A nanobody against the Pichia angusta ubiquitin-conjugating enzyme E2-21 kDa

The starting design was a 123-residue nanobody that sat with all three CDRs against a patch of helices and loops on the ubiquitin-conjugating enzyme E2-21 kDa from Pichia angusta. Every structure and outcome described here came from computational prediction of the interface, and none was measured.

Target sequence: MSSTEKRLLKEYRAVKKELTEKRSPIHDTGIVDLHPLEDGLFRWSAVIRGPDQSPFEDALWKLEIDIPTNYPLDPPKIKFVVFGEEKIRQLQRKTSSGARKVCYKMPHPNVNFKTGEICLDILQQKWSPAWTLQSALVAIVVLLANPEPLSPLNIDMANLLKCDDTTAYKDLVHYYIAKYSAYESNDV

Starting nanobody: EVQLVESGGGLVQPGGSLRLSCAASGFAFDFYVMSWVRQAPGKGLEWVATIYTKSGRTDYVDSVKGRFTISRDNAKKSLYLQMNSLRAEDTAVYYCAARLPGIIPGVDNFQYRGQGTLVTVSS

Here is the predicted structure of the unmutated complex.
């Protein structure tokens, strides 16, 4: 077992323990779920809740995580799971699955609307081995509440903030949550 | 710009009390785990106390348990350390420090640290 695999197993055990403990600080971070997929330790799935007092509050998003073989020297690649309208409509027809609902659009200045890619410095040049998959997700939750409009991947959302039209920004986020949420799909 | 500005240090006699404050700005204070770390003359950094984000859970190094109390005010973006029953070995520069939850703990792993405030405990 490689040193990377040993590190990833340690991270998984720690996160699983925290998620099962009722009083763990992880419950205040917005992380709902974080686990490796069945094909090994180098692909993970996560779910986050939008932070309180932001337009994203209480809605859920799914993320996929691809981990380089030299982790933690290099950062993980993390993106939001987003779909096109037709696939979302298909998922919405499956309303009795019993799974939790997630939004499959992420209208945020620092997230590529079509791909779900995230622009965040700790995922790139400011990464260090002191970061974990857990803390990277926390940084993404913080980004949802604290966007950086001067480095946008979604120019339309960034322009609303640059023009101080916070009402339009909030209303557009709420529109996407209402229209594009569906029961969670395991087909990423 | 991120700033952590400590205050409240000074000269105090053994058995006395001091209250340290840290004013935070330029970052999302409410999301951060906040800590006090200290550096005694000629020594390395020592972790003193931590207070977690919303839960308010606290942890202390054994040498200060029962004497020091860490607290925070998220509305004022401020961190505090009430220090009672001070001893000569508490003499140090005290730093306010911040990290996101899930960063591997360690005195070198804080994302932000202030410039410090000197506490001298001497008769």
């Amino acid at each position: 077992m490689s040193s990377t695999e040993k590190r990833l197993l340690k991270e998984y055990r720690a996160v699983k323990k925290e998620l099962t403990e009722k009083r763990s600080p992880i419950h205040d971070t917005g992380i709902v779920d974080l686990h490796p997929l069945e094909d090994g330790l180098f692909r993970w799935s996560a779910v986050i809740r939008g932070p309180d007092q932001s337009p994203f509050e209480d809605a859920l998003w799914k993320l996929e995580i691809d981990i380089p073989t030299n982790y933690p020297l290099d950062p993980p690649k993390i993106k939001f799971v987003v779909f096109g309208e037709e696939k979302i409509r298909q998922l919405q027809r499956k309303t009795s699955s019993g799974a939790r609902k997630v939004c499959y659009k992420m209208p945020h200045p620092n997230v590529n609307f079509k791909t779900g890619e995230i622009c965040l410095d700790i995922l790139q040049q400011k990464w260090s081995p002191a970061w974990t998959l857990q803390s990277a997700l926390v940084a993404i939750v913080v980004l949802l509440a604290n966007p950086e409009p001067l480095s946008p991947l979604n120019i339309d959302m960034a322009n609303l903030l640059k023009c101080d039209d916070t009402t339009a920004y909030k209303d557009l986020v709420h529109y996407y949550i209402a229209k594009y949420s569906a029961y969670e799909s395991n087909d990423v | 710009e991120v700033q952590l500005v400590e205050s409240g240090g000074g000269l105090v006699q053994p058995g006395g009390s001091l209250r340290l404050s840290c004013a935070a700005s330029g970052f999302a204070f409410d999301f951060y785990v906040m800590s006090w770390v200290r550096q005694a003359p000629g020594k390395g950094l020592e972790w003193v106390a931590t207070i977690y984000t919303k839960s308010g859970r606290t942890d202390y190094v054994d040498s200060v348990k029962g004497r020091f109390t860490i607290s925070r005010d998220n509305a004022k973006k401020s961190l505090y350390l009430q220090m009672n029953s001070l001893r000569a070995e508490d003499t140090a520069v005290y730093y306010c420090a911040a990290r996101l939850p899930g960063i591997i703990p360690g005195v070198d792993n804080f994302q932000y640290r202030g410039q410090g405030t000197l506490v001298t405990v001497s008769s």

Numbering runs sequentially along each chain, with no antibody scheme applied. CDR3 supplied a largely hydrophobic core. Leu100 lay against target Trp131, Val138 and Ala139, and Pro101 against target Thr29 and Val138, while Ile103, Ile104, Asn109 and Gln111 gathered around the target loop from Ala130 to Thr132. The backbones of Gly102 and Ile104 were hydrogen-bonded to that loop. In CDR1, Phe31 met target Pro51 and Val142. In CDR2, Tyr52 rested on target Pro25, Lys54 and Ser55 engaged target Asp28, and Lys54 also formed a salt bridge with target Asp52. Each mutant was compared with the parent sequence, meaning the best design up to that point.

The first mutant had aspartate in place of Arg57, isoleucine in place of Leu100 and methionine in place of Asn109, and it ranked far worse. Ile100 kept the leucine's partners, but Met109 and Ile104 lost their packing against target Ala130, and Gln111 left target Trp131. New hydrogen bonds from CDR2 to target Asp28 did not compensate. A beta-branched residue may have shifted CDR3, although none of these swaps was tested alone.

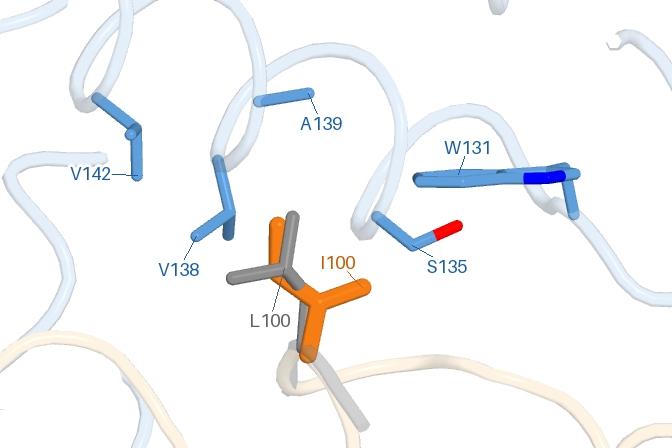
Isoleucine (orange) in place of Leu100 (gray), with target Trp131, Val138, Ala139 and their neighbours in blue. Dashes in these pictures mark polar contacts in a single prediction; a bond that most other predictions lack is treated as absent in the text.

Tryptophan in place of Tyr52 left the ranking about the same. The larger ring lay on target Pro25 as the tyrosine had, and contacts gained elsewhere, including Phe31 with target Val141, brought no clear benefit. The parent sequence was retained.

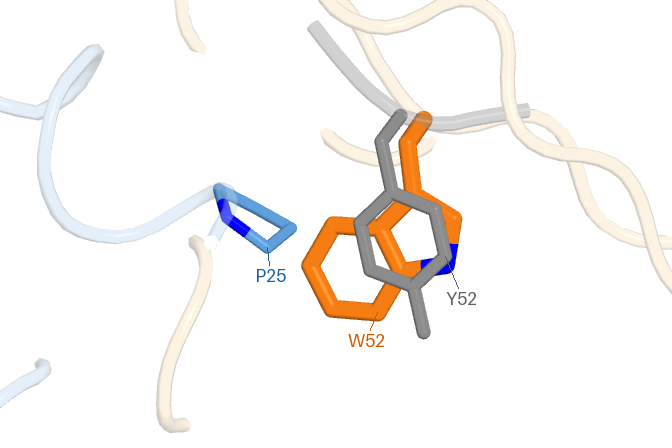
Tryptophan in place of Tyr52, beside target Pro25.

With arginine in place of Asp30, predicted binding was stronger. The aspartate in CDR1 had no stable partner, whereas the arginine formed a salt bridge with target Asp52, hydrogen-bonded to its backbone and lay along target Gln53. Binder Arg57 also settled against target Pro25. A long, positive hydrogen-bond donor probably suited this acidic loop better than a short, negative side chain. This mutant became the parent sequence.

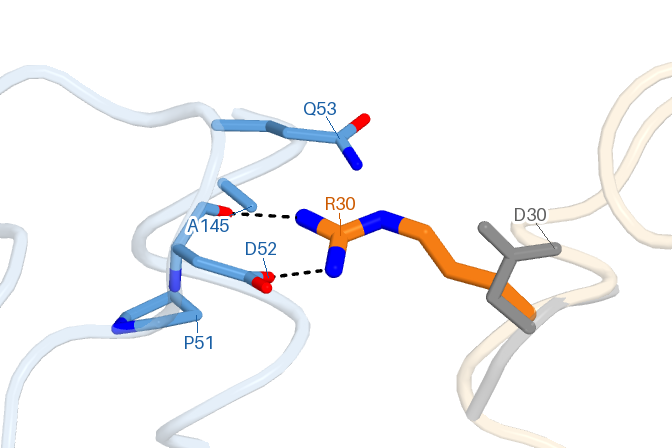
Arginine in place of Asp30, with target Pro51, Asp52, Gln53 and Ala145.

Proline in place of Ala28, together with threonine in place of Arg57, ranked slightly higher. The alanine had only grazed target Val142 and Asn146, and the proline made fuller contact with Asn146. Thr57 gave up the arginine's contact with target Pro25. Either swap could have supplied the small gain, and both were carried forward.

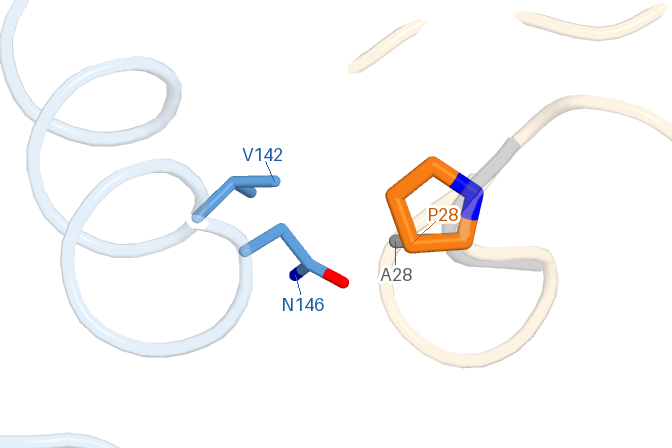
Proline in place of Ala28, near target Val142 and Asn146.

A mutant with histidine in place of Gly102 and isoleucine in place of Gln111 ranked lower. His102 kept the backbone hydrogen bond to target Thr132 and added bonds to target Glu18 and Gln134, while Ile111 still touched target Trp131. However, Tyr52 came away from target Pro25, and Leu100 from target Val138. Making room for a ring where there had been no side chain may have displaced more useful contacts, though the isoleucine could also have contributed.

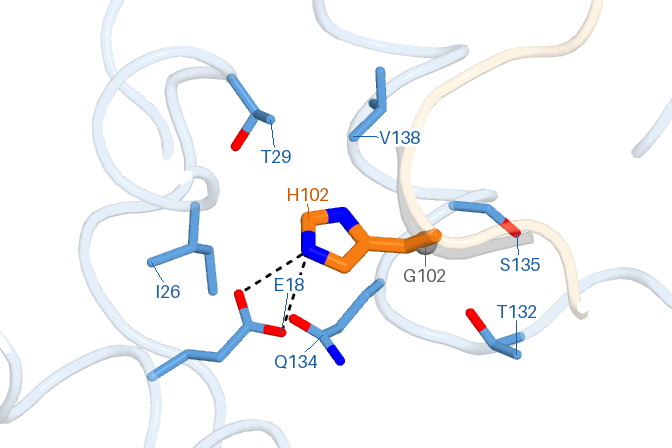
Histidine in place of Gly102, among target Glu18, Ile26, Thr132, Gln134 and Ser135.

Tryptophan in place of Tyr52, now on the updated parent sequence, again made no appreciable difference and was not kept. Either ring covered target Pro25, and the extra aromatic surface found no further partner.

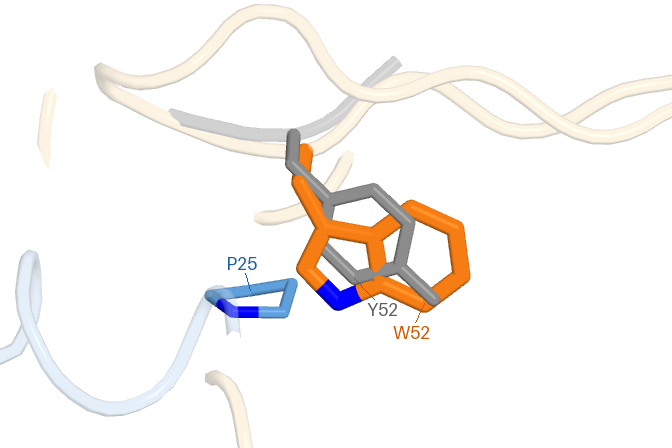
Tryptophan in place of Tyr52, next to target Pro25.

Combining tryptophan in place of Tyr52, proline in place of Thr53 and leucine in place of Ile104 gave much the same ranking. Pro53 lost only the threonine's marginal contact with target Asp28. Trp52 stayed on target Pro25, and Leu104 reproduced the isoleucine's contacts with target Ala130 and Thr132. The parent sequence did not change.

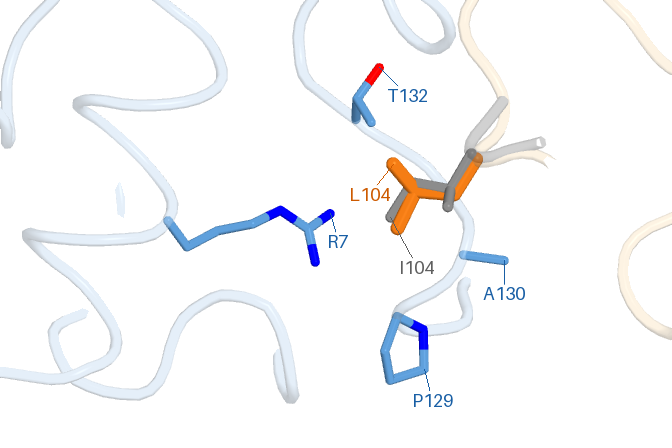
Leucine in place of Ile104, with target Arg7, Pro129, Ala130 and Thr132.

On its own, leucine in place of Ile104 also ranked level with the parent sequence. The hydrogen bond to target Ala130 ran between main chains, so either isomer could make it, and both lay against target Ala130 and Thr132. The position of the branch seemed to matter little here.

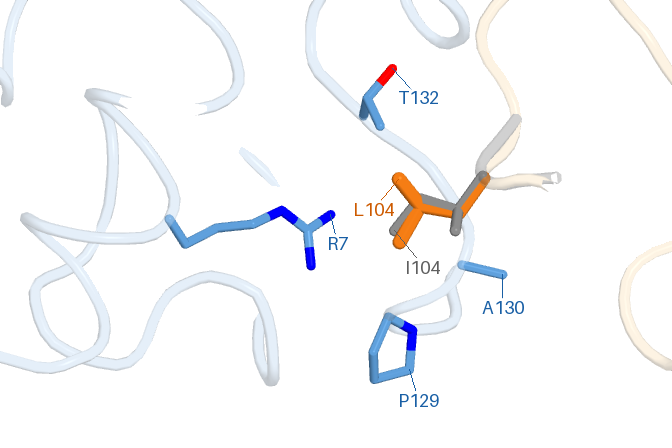
Leucine in place of Ile104, beside target Ala130 and Thr132.

Predicted binding was essentially unchanged when tryptophan in place of Tyr52 was paired with leucine in place of Ile104, and neither swap was adopted. Both positions kept their partners. Binder Arg30 lost its salt bridge to target Asp52 without evident cost, which suggested that its backbone-directed hydrogen bond and its contact with target Gln53 accounted for some of its value.

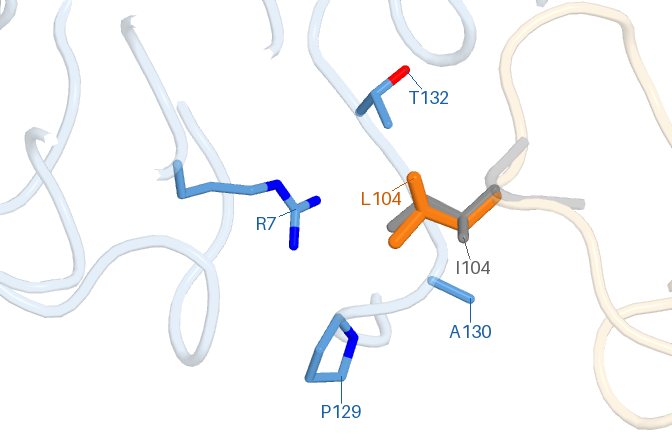
Leucine in place of Ile104 in the double mutant, near target Pro129, Ala130 and Thr132.

Tyrosines in place of both Pro101 and Ile104 ranked about the same as well. Tyr101 left target Val138, spread over target Pro25, Ile26 and Thr29, and hydrogen-bonded to target Glu18. Tyr104 kept the isoleucine's contacts and reached target Arg7 and Lys10. Meanwhile, Ile103 and Asn109 lost touch with target Ala130. Gains at the rim may have been offset by losses in the core, and the parent sequence stood.

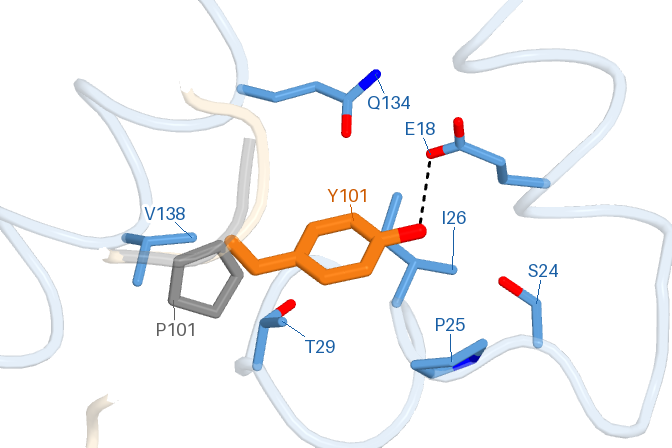
Tyrosine in place of Pro101, with target Glu18, Pro25, Ile26, Thr29 and Val138.

The ranking hardly moved with tryptophan in place of Tyr52, lysine in place of Arg99 and leucine in place of Ile104. Neither basic residue at position 99 made lasting contact with the target, and the other swaps preserved their usual contacts. None was carried forward.

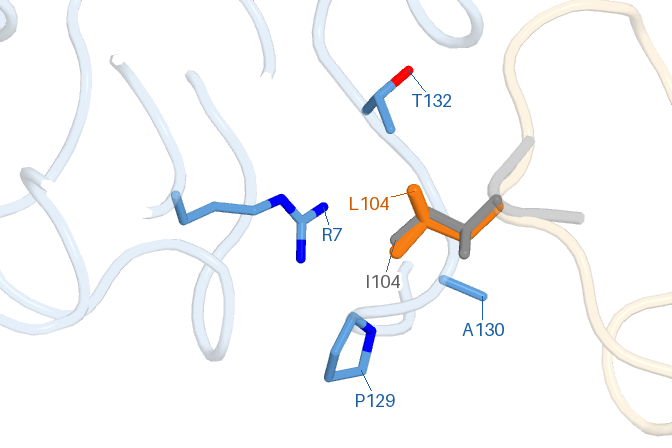
Leucine in place of Ile104 in the triple mutant, near target Arg7, Ala130 and Thr132.

Putting alanine back in place of Pro28 had no clear effect on predicted binding. The contact with target Asn146 became glancing again, and Ile103 picked up target Ser135. The proline therefore seemed dispensable, which pointed tentatively to Thr57 for the earlier gain, although so slight a difference was hard to assign. Pro28 stayed in the parent sequence.

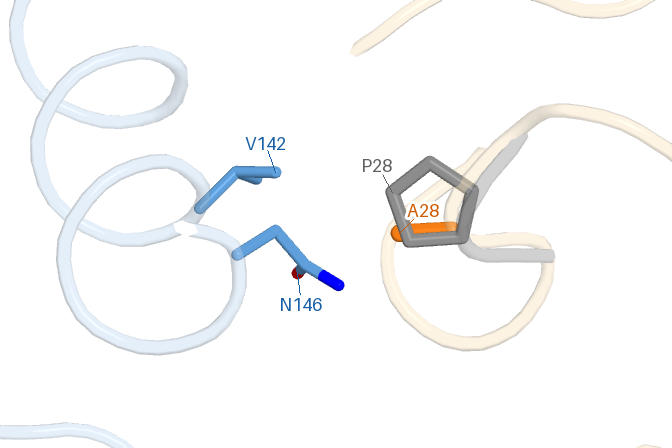
Alanine in place of Pro28, near target Val142 and Asn146.

With asparagine in place of Tyr52, leucine in place of Ile103 and alanine in place of Gln111, predicted binding was far weaker. Asn52 still touched target Pro25, but Leu103 traded target Ala130 for Ser135, and Ala111 fell short of target Trp131. Binder Leu100, Ile104 and Asn109 also lost target Val138, Thr132 and Ala130, respectively. This looked like a general loosening of CDR3, though no single swap could be blamed.

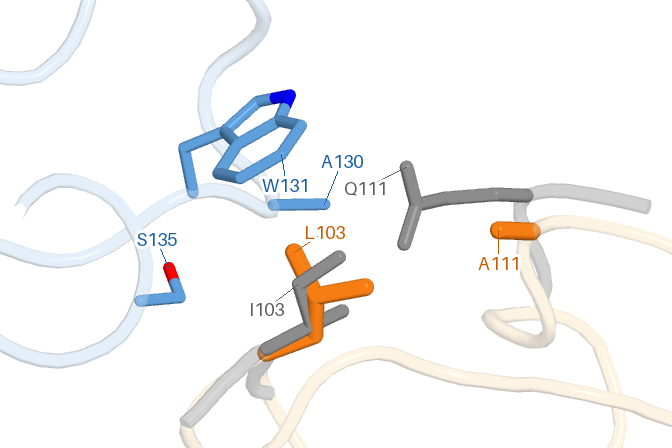
Leucine in place of Ile103 and alanine in place of Gln111, with target Ala130, Trp131 and Ser135.

Asparagine in place of Arg30 ranked worse. The shorter, neutral side chain held none of the arginine's contacts with target Asp52 and Gln53. Since aspartate had also ranked below arginine, removing a negative charge was probably not the whole benefit, and reach, positive charge or both appeared to count.

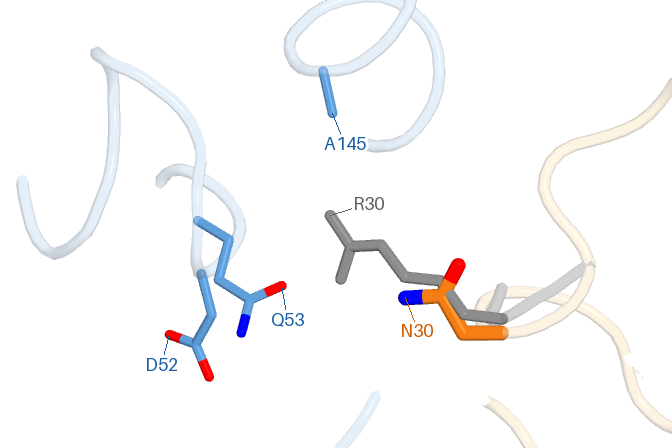
Asparagine in place of Arg30, with target Asp52, Gln53 and Ala145.

Threonine in place of Pro28, phenylalanine in place of Tyr52 and asparagine in place of Thr53 together ranked lower. Thr28 hydrogen-bonded to target Asn146, Phe52 remained on target Pro25, and Arg30 gained a hydrogen bond to target Gln53. Against that, position 53 lost its faint contact with target Asp28, and Pro101 separated from target Val138. The latter loss may have mattered, but the contacts gave no clear explanation.

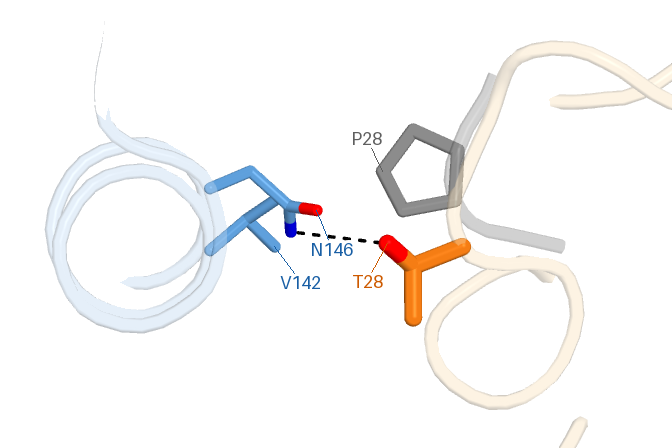
Threonine in place of Pro28, beside target Val142 and Asn146.

A mutant carrying tryptophan in place of Tyr52, proline in place of Thr53 and glycine in place of Ser55 ranked slightly better and became the parent sequence. Trp52 stayed on target Pro25, while Pro53 and Gly55 had no stable partners and the serine's backbone hydrogen bond to target Asp28 disappeared. The contacts thus did not explain the gain. Proline and glycine may have favored a suitable CDR2 turn. The tryptophan and proline had earlier been neutral alongside Leu104, hinting at a role for the glycine, but it was never tested alone.

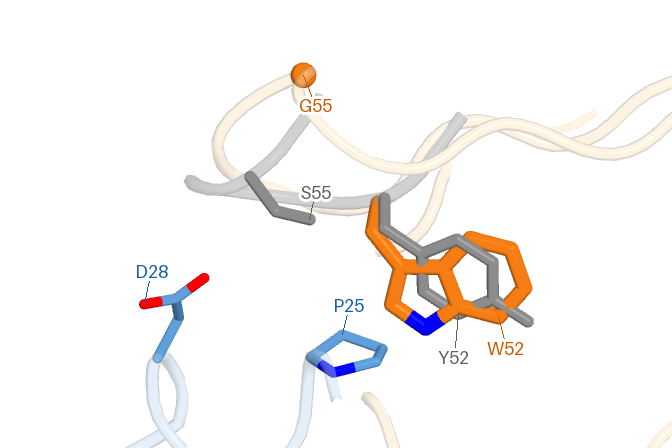
Tryptophan in place of Tyr52 and glycine in place of Ser55, with target Pro25 and Asp28.

Lysine in place of Leu100, valine in place of Ile103 and serine in place of Ile104 made predicted binding far weaker. The nanobody could no longer be placed reliably on the target, so its new contacts could not be interpreted. The original side chains had covered the largely nonpolar surface around target Ala130, Trp131 and Val138. Introducing a charge there while trimming hydrophobic bulk plausibly undid the core, though the swaps could not be separated.

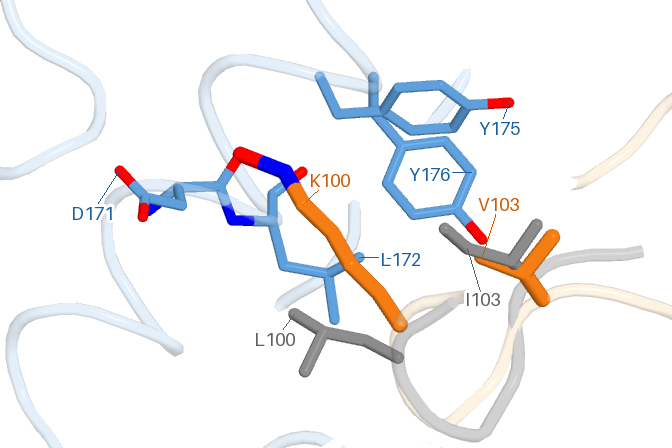
Lysine in place of Leu100 and valine in place of Ile103, with the old binder laid onto the new pose near target Asp171, Leu172, Tyr175 and Tyr176.

The best design overall therefore carried Pro28, Arg30, Trp52, Pro53, Gly55 and Thr57, with CDR3 unchanged. It ranked far better than the starting nanobody, and its interface was predicted with confidence.

Final nanobody: EVQLVESGGGLVQPGGSLRLSCAASGFPFRFYVMSWVRQAPGKGLEWVATIWPKGGTTDYVDSVKGRFTISRDNAKKSLYLQMNSLRAEDTAVYYCAARLPGIIPGVDNFQYRGQGTLVTVSS

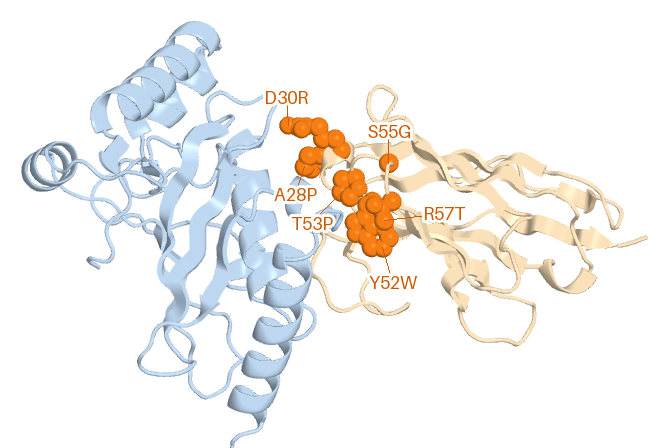
The whole final complex, with the target pale blue, the nanobody pale orange and the side chains that differ from the start as orange spheres.

Against this target, the predictions favored a hydrophobic CDR3 fitted closely around target Ala130, Trp131 and Val138. Binder Leu100, Pro101 and Ile103 supplied that fit, flanked by Asn109 and Gln111 and held by backbone hydrogen bonds from Gly102 and Ile104. Position 104 accepted leucine equally well, and tyrosines at 101 and 104 were tolerated together. In CDR1, Phe31 covered target Pro51 and Val142, and the clearest single preference was for a long, positive arginine at position 30, facing target Asp52 and Gln53. In CDR2, either tyrosine or tryptophan at position 52 served against target Pro25, with Lys54 lying against target Asp28.

The predictions disfavored short polar or acidic residues at binder position 30, along with combinations that put charge or beta-branching at 100, added bulk at 102, or altered Ile103, Asn109 or Gln111. Extra hydrogen bonds at the rim did not improve the ranking when core contacts were lost along the way.